# Side chain by side chain: a nanobody against a PRD domain-containing protein

The target is a PRD domain-containing protein from Lactobacillaceae.

Target sequence: MSGMDEPWLTEDVQKVLREAHHQAETADALAYVFKLMRQAEIEPTELQLVILINHVSEMVDRSITGEQLPAVEPEMFAGVSPVALNIAGQLVNHLGNLSDSEKYVVSIHFETALQNS

Starting nanobody, numbered sequentially rather than by an antibody scheme: EVQLVESGGGLVKPGGSLRLSCAASGFYLSLAVMAWFRQAPGKEREFVSAIIPIGNKQYADSVKGRFTISRDNAKNSLYLQMNSLRAEDTAVYYCARNKEFWVSPDESIYDYWGQGTLVTVSS

A model of the two together, with the target as the first chain:
């Protein structure tokens, strides 16, 4: 992540980032996610964002270690919008070394934020 | 502190209905995967149903069409409406939370559990 002046870098969010296992990689991933959300006009609440930040940090950990999430049932995610799924796919591709389950799981974070409006 | 408290269990005749409740505290239920599990005497705990944050639901094949999971975000509560009850539905029913955003029948991914509520289906 290139800047500390992002509107979403509240005290709670910064604390989660400081406690990440792979701070530099997580910061880069978050900068990418913030860019995608801004482009799609997704506006998470602070709580939603803290939850997302923690999840992204765990995705970074798994990308580095190669650990995989359990398989998911794609039908469970049928209500996820194309926007949320597309952003999730871009994030997964950006991080690399992640299973297809990661796309579905993280898409929920983007979808819940989209449903705020 | 995260707490889950089930209620609504009891004795009911075959073909009857019962509604279970799970009151959650210490987190927003709408932002977690919530599930019901059950354990019949002498058997392993088994998956019954789950709801994810965006509202999509999953059911075990044995209860599909008879049970309905739902939630009330204002009351921070999870429900299981059980219709057309059968003797094999007799079990202790547990409410469980997964802080991660996926559903699995594997109970090890759920990090908080209620104490359980007993449902007995008997003539």
């Amino acid at each position: 992540m290139s800047g500390m002046d992002e509107p979403w870098l509240t005290e709670d969010v910064q604390k989660v980032l400081r406690e990440a296992h792979h701070q530099a990689e997580t910061a880069d991933a978050l900068a990418y996610v913030f860019k995608l959300m801004r482009q799609a006009e997704i506006e998470p609440t602070e709580l939603q964002l803290v939850i997302l930040i923690n999840h992204v940090s765990e995705m970074v950990d798994r990308s580095i270690t190669g650990e995989q999430l359990p398989a998911v049932e794609p039908e469970m995610f049928a209500g996820v919008s194309p926007v949320a799924l597309n952003i999730a796919g871009q994030l997964v591709n950006h991080l690399g070394n992640l299973s297809d389950s990661e796309k579905y799981v993280v898409s929920i974070h983007f979808e819940t934020a989209l449903q705020n409006s | 502190e995260v707490q889950l408290v089930e209620s609504g269990g009891g004795l009911v005749k075959p073909g009857g209905s019962l509604r279970l409740s799970c009151a959650a505290s210490g987190f927003y239920l709408s932002l977690a995967v919530m599930a019901w599990f059950r354990q019949a005497p002498g058997k392993e705990r088994e998956f019954v149903s789950a709801i994810i944050p965006i509202g999509n639901k999953q059911y075990a094949d044995s209860v599909k069409g008879r049970f309905t999971i739902s939630r009330d975000n204002a009351k921070n509560s999870l429900y299981l409406q059980m219709n057309s009850l059968r003797a094999e539905d007799t079990a202790v029913y547990y409410c469980a939370r997964n802080k991660e955003f996926w559903v699995s029948p594997d109970e090890s991914i759920y990090d908080y559990w209620g104490q359980g509520t007993l449902v007995t289906v008997s003539s």

All structures here are computed rather than measured, so every effect on binding is a prediction.

## Round 1: N56I

Is the N56I variant going to bind the target worse than the starting design?

Prediction: Yes, worse. In the binder's CDR2 loop, Asn56 lies against target Met76 and hydrogen-bonds to its backbone. An isoleucine side chain cannot make that bond, which may be why the variant has no reliable placement on the target. The starting design remains the running best.

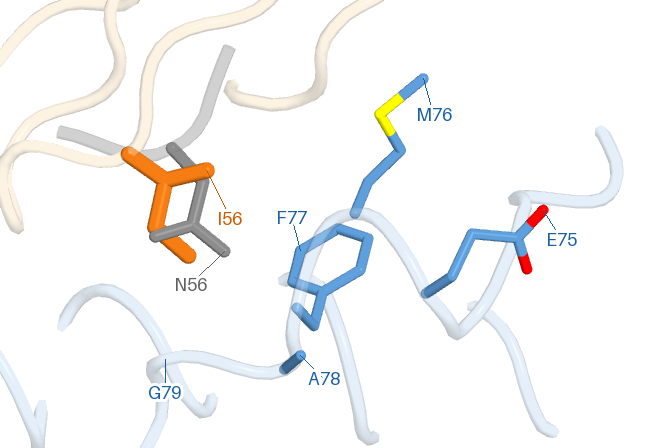
N56I beside target Glu75 through Gly79, with the old side chain in gray, the new one in orange and target residues in blue. In every panel, a dashed line is a polar contact in that particular model; the text follows the consensus of the predictions, so the two can differ.

## Round 2: K57R

Is it true that the K57R variant binds more poorly than the running best?

Prediction: Yes, it binds more poorly. Lys57 in CDR2 only grazes target Met76, and arginine preserves its positive charge, yet the modelled binding position becomes uncertain. The contacts do not explain why. Lysine stays.

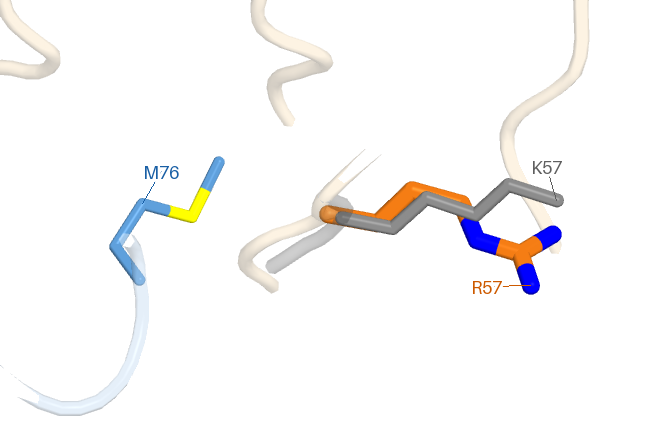
K57R next to target Met76.

## Round 3: W102Y

Does W102Y make a better binder, a worse one or an equivalent one?

Prediction: A far better binder. Trp102 in CDR3 rests on a hydrophobic patch formed by target Leu69, Pro70, Val72 and Val105, and tyrosine meets the same residues. Elsewhere, binder Asn56 gains a hydrogen bond to the backbone of target Ala78, while binder Ile54 leaves target Gly79 and Val80, and binder Val103 eases off Met76.

The smaller ring may let the binder settle more comfortably, though its own contacts do not account for the gain. W102Y is carried forward.

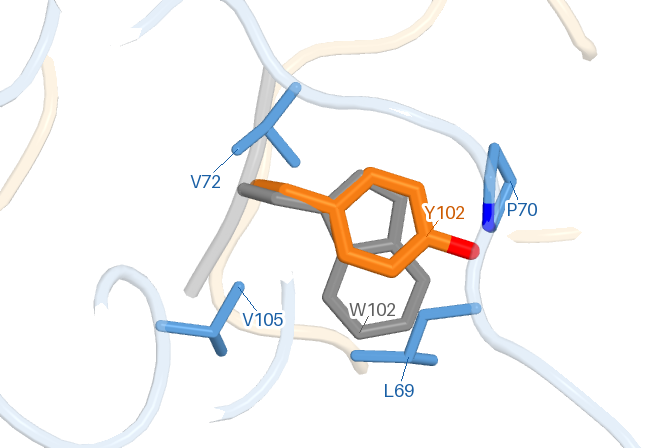
W102Y among target Leu69, Pro70, Val72 and Val105.

## Round 4: F101D

Could F101D cost the binder some of its grip?

Prediction: Yes, the grip loosens sharply. Phe101 in CDR3 sits against Ile51, Ile108 and His109 on the target's helices. With aspartate, no dependable complex emerges, plausibly because a short, charged side chain is costly to bury against this largely nonpolar surface. Phe101 is retained.

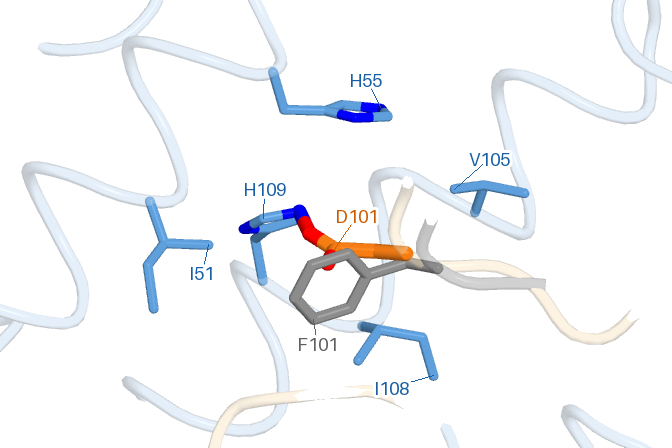
F101D with target Ile51, His55, Val105, Ile108 and His109.

## Round 5: F101T

Which way does affinity for the target move with F101T?

Prediction: It stays about where it is. Threonine loses the ring's contact with target Ile51, keeps Ile108 and His109, and adds a hydrogen bond to the backbone of target Val105. Binder Lys99 also picks up a salt bridge to target Glu58. These polar gains may offset the lost packing, but the running best is unchanged.

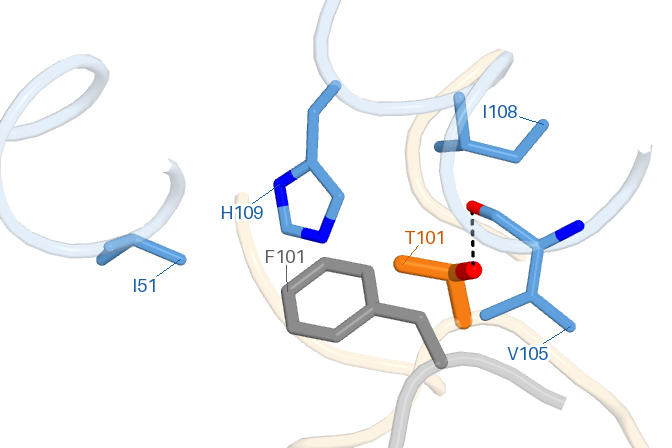
F101T with target Ile51, Val105, Ile108 and His109.

## Round 6: N56W

Does N56W disrupt the binder's association with the target?

Prediction: Yes, severely. Binder Asn56 now hydrogen-bonds to the target backbone at Met76 and Ala78. Tryptophan is probably too bulky to reproduce this close fit to the loop, and the variant cannot be placed with confidence. The replacement is dropped.

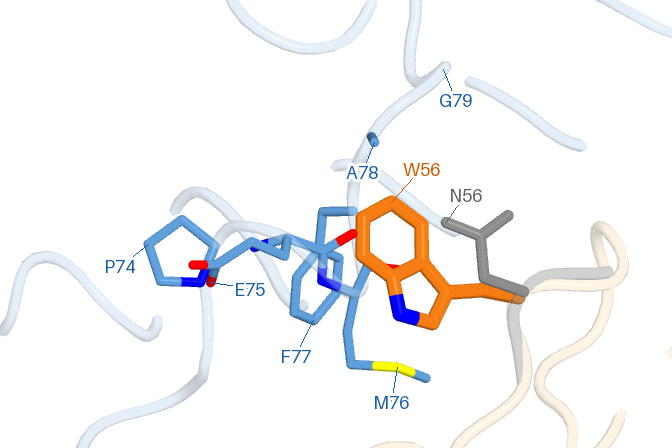
N56W laid onto the earlier design's pose, beside target Pro74 through Gly79.

## Round 7: F101V

Is the F101V variant going to bind the target worse?

Prediction: Yes, far worse. Valine touches target Val105, Ile108 and His109 but loses Ile51. Binder Leu31 gains contact with target Gln48, and binder Glu100 a hydrogen bond to target His55, without rescuing the design.

Valine is about the size of the tolerated threonine but has no hydroxyl. This suggests that a small residue here needs a hydrogen bond to make up for the missing ring. Phe101 stays.

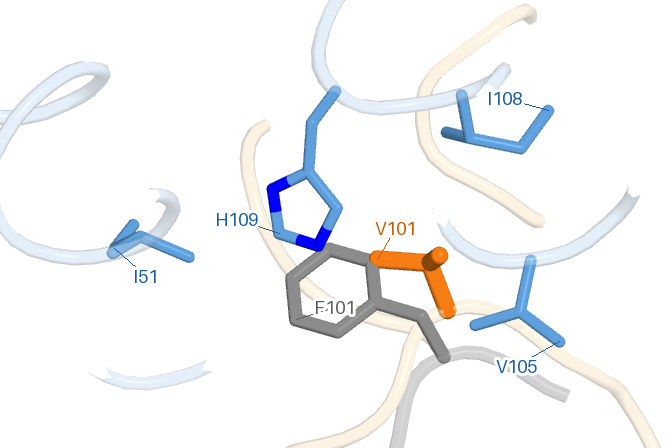
F101V with target Ile51, Val105, Ile108 and His109.

## Round 8: A32Y

Would a colleague be justified in expecting A32Y to bind more poorly than the running best?

Prediction: No, it binds far more strongly. Ala32 in CDR1 makes no consistent contact with the target, whereas tyrosine reaches target Ile51. The ring probably fills unused space, burying more of a hydrophobic residue that binder Leu31 and Phe101 already touch. A32Y joins W102Y in the running best.

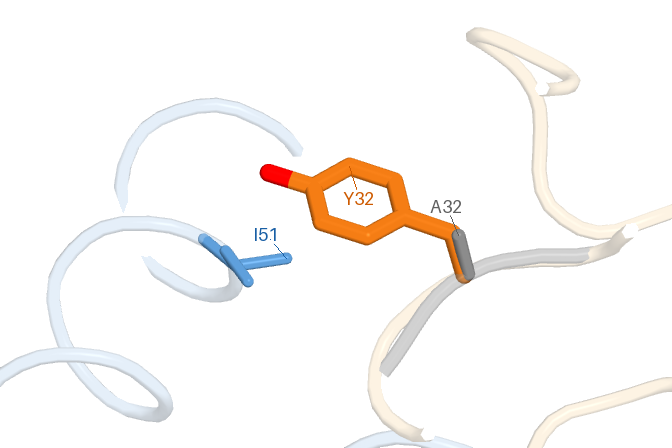
A32Y next to target Ile51.

## Round 9: I52E

How does I52E rate: better, worse or equivalent?

Prediction: A far worse binder. Ile52 in CDR2 leans on target Met76, a natural pairing of nonpolar side chains. Glutamate would bring a charge to that greasy contact, a likely reason the model finds no convincing arrangement. Ile52 is kept.

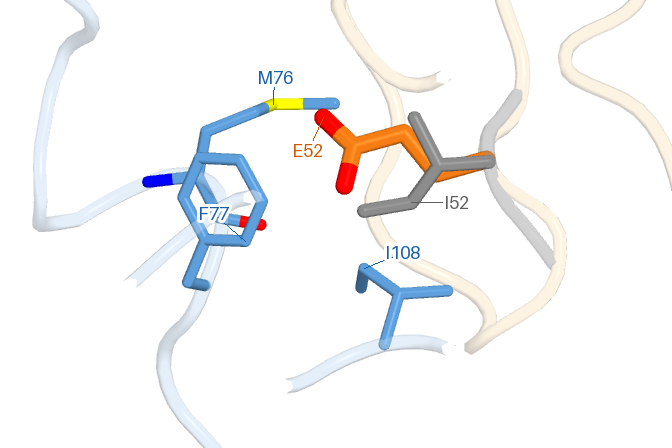
I52E laid onto the earlier design's pose, near target Met76, Phe77 and Ile108.

## Round 10: Y102I

Could Y102I weaken the binder's hold on the target?

Prediction: Yes, by a wide margin. In the running best, Tyr102 covers target Pro70, Val72 and Val105. Isoleucine contacts Leu69, Pro70 and Val72 in the target's loop but misses Val105 on the helix. Hydrophobicity alone seems insufficient: tryptophan and tyrosine both span loop and helix, which may take a broad ring. Tyr102 remains.

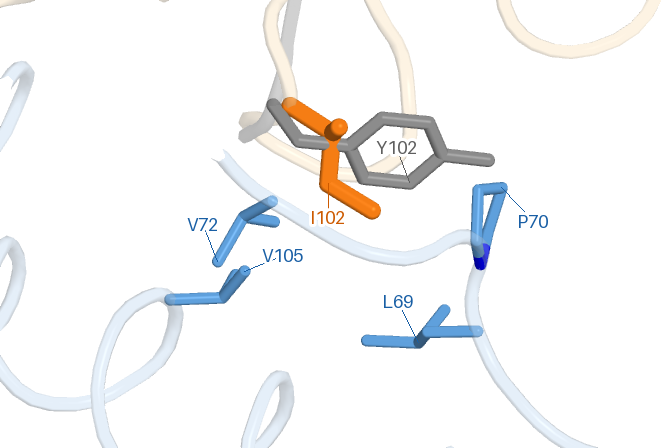
Y102I among target Leu69, Pro70, Val72 and Val105.

## Round 11: N56I

In which direction does N56I move affinity, now that the binder carries Tyr32 and Tyr102?

Prediction: Steeply downward. The replacement removes the amide that bonds to the backbone of target Met76 and Ala78, and the complex is again poorly defined. Gains in the other loops apparently do not make Asn56 dispensable, and it stays.

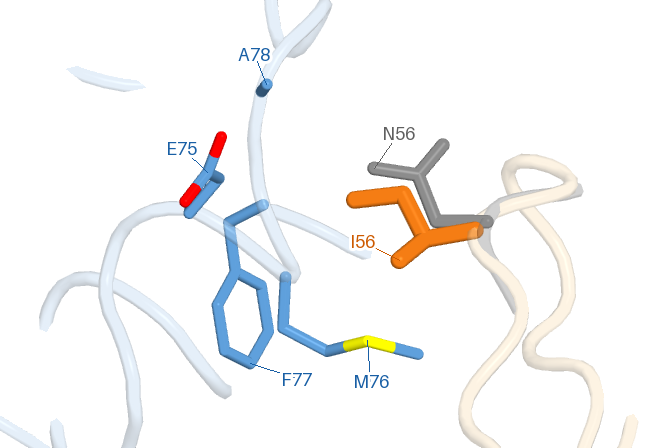
N56I laid onto the earlier design's pose, beside target Glu75 through Ala78.

## Round 12: I54T

Does I54T interfere with association?

Prediction: Yes, association is weakened. Ile54 in CDR2 contacts target Phe77, Ile108 and Glu111, and the smaller, more polar threonine loses Phe77. Binder Asn56 also loses its hydrogen bond to target Met76, while binder Tyr102 trades target Val72 for Leu69. Ile54 may help hold CDR2 in position for its backbone bonds, and it is retained.

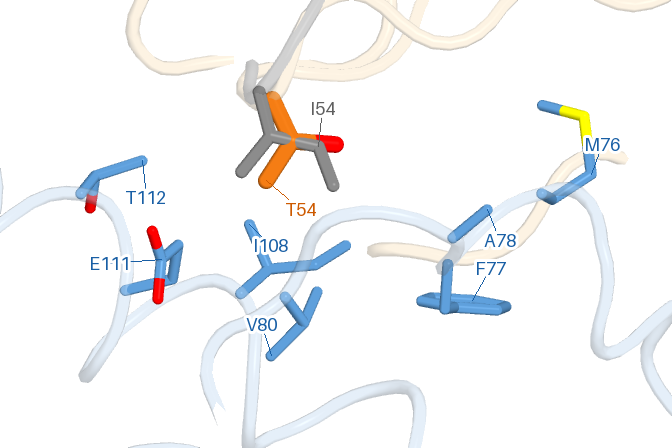
I54T with nearby target residues, including Met76, Phe77, Ile108 and Glu111.

## Round 13: L31S, K99T and F101A

Is a variant combining L31S, K99T and F101A going to bind worse?

Prediction: Yes, far worse. Leu31 in CDR1 rests on target Leu47 and Ile51, which serine hardly reaches. In CDR3, Lys99 has no stable contact in the running best, and threonine merely brushes Ile51. Alanine at binder position 101 touches target Val105, Ile108 and His109 but gives up Ile51, while binder Tyr102 adds target Leu69.

Thinner hydrophobic cover around Ile51 is a plausible cause, though no single replacement can be blamed. None is kept.

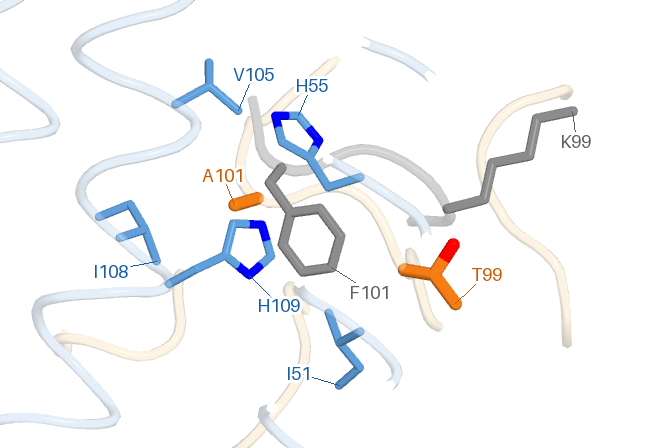
F101A and K99T with target Ile51, His55, Val105, Ile108 and His109.

## Round 14: K57T

Is it fair to suspect that K57T binds more poorly than the running best?

Prediction: No, binding is comparable. Like lysine, threonine only skims target Met76, so neither length nor positive charge appears necessary at this binder position. The running best keeps Lys57.

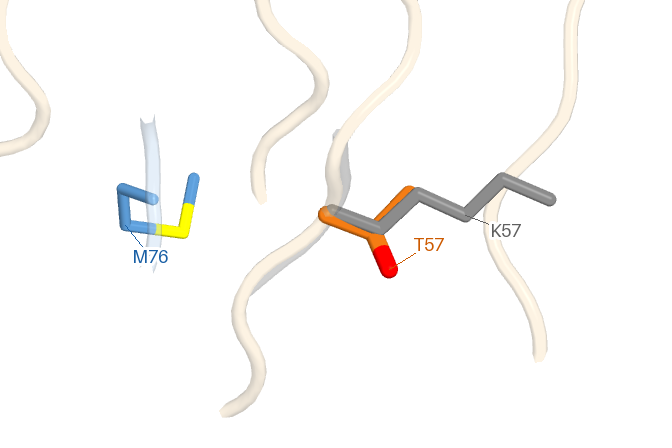
K57T next to target Met76.

## Round 15: Y32F, K57P and V103Y

Taken together, do Y32F, K57P and V103Y give a better, worse or equivalent binder?

Prediction: A far worse binder. Beforehand, binder Tyr32 sits on target Ile51, while binder Lys57 and Val103 lie at the fringe of target Met76. The variant has no trustworthy placement. The lost hydroxyl in CDR1, proline's constraint on the CDR2 backbone or added bulk in CDR3 could each contribute, and this round cannot separate them. All three are dropped.

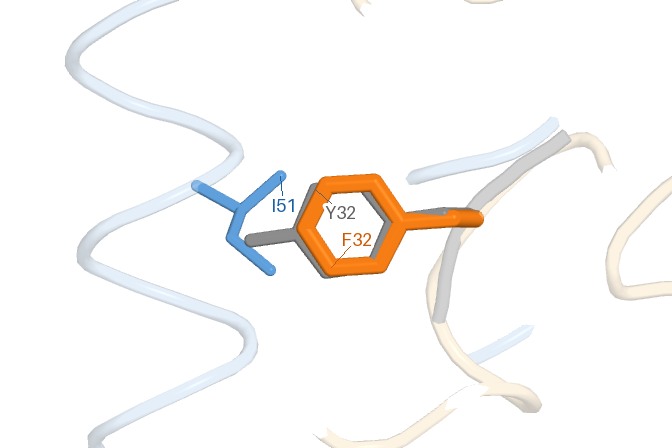
Y32F next to target Ile51.

## Round 16: Y28L, I54H and N56F

Could Y28L, I54H and N56F together cost the binder some grip?

Prediction: Yes, a great deal. In the running best, Tyr28 in CDR1 touches target Leu47, Ile54 meets target Phe77, Ile108 and Glu111, and Asn56 bonds to the target loop's backbone. After the replacements, the binding position is unresolved. Losing Asn56 is a reasonable suspect given earlier rounds, but the other changes may matter too. The running best stands.

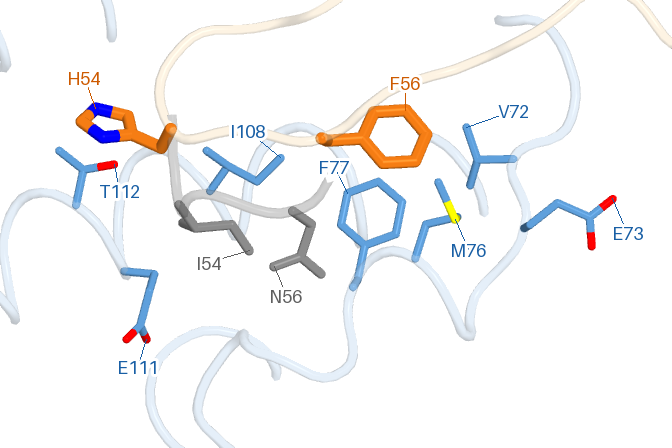
I54H and N56F with nearby target residues, including Met76, Phe77, Ile108 and Glu111.

## Round 17: Y28T, K57T and Q58K

Where does affinity go with Y28T, K57T and Q58K?

Prediction: Upward. In CDR2, Lys58 keeps glutamine's contact with target Met76 and adds a salt bridge to target Glu73. Binder Thr28 retains little of tyrosine's contact with target Leu47, Thr57 stays at the edge of Met76, and binder Leu31 gains target Gln48.

The new charge pair is an appealing explanation, especially as K57T alone changes little, but neither Q58K nor Y28T is tested separately. All three are carried forward.

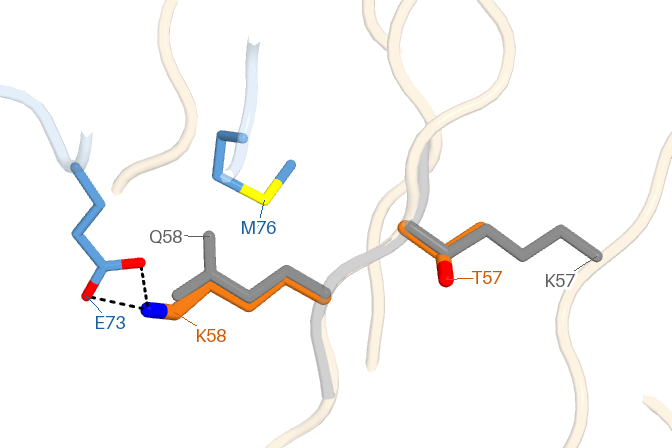
Q58K and K57T with target Glu73 and Met76.

## The overall best

The design from round 17 is the best of the series. It carries Y28T, A32Y, K57T, Q58K and W102Y, has a confidently modelled interface, and is predicted to bind far better than the start.

Its sequence: EVQLVESGGGLVKPGGSLRLSCAASGFTLSLYVMAWFRQAPGKEREFVSAIIPIGNTKYADSVKGRFTISRDNAKNSLYLQMNSLRAEDTAVYYCARNKEFYVSPDESIYDYWGQGTLVTVSS

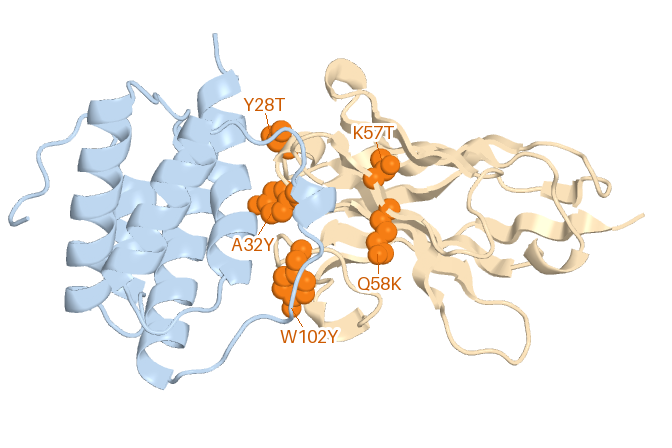
The whole final complex, with the target in pale blue, the binder in pale orange and side chains that differ from the start as orange spheres.

## What this target wants from a binder

The predictions favor generous hydrophobic cover on the target's helices. Binder Leu31, Tyr32 and Phe101 gather around target Ile51, with tyrosine far ahead of alanine at position 32, while binder Ile52 and Pro53 meet target Ile108. At binder position 102, tyrosine suits the patch from target Leu69, Pro70 and Val72 across to Val105 much better than tryptophan or isoleucine does.

Along the target loop around Met76, the predictions favor a compact hydrogen-bonding side chain with nonpolar support. Binder Asn56 bonds to the backbone of Met76 and Ala78, while Ile52 and Ile54 lie against Met76 and Phe77, respectively. A lysine at binder position 58 complements target Glu73, although that evidence comes from a combined change.

The replacements to avoid, on these predictions, are hydrophobic residues at binder position 56, acidic ones at 52 or 101, threonine at 54 and arginine at 57. Shrinking Phe101 is also risky: of the smaller residues tried, only threonine, with its hydrogen bond to the target backbone, preserves predicted binding.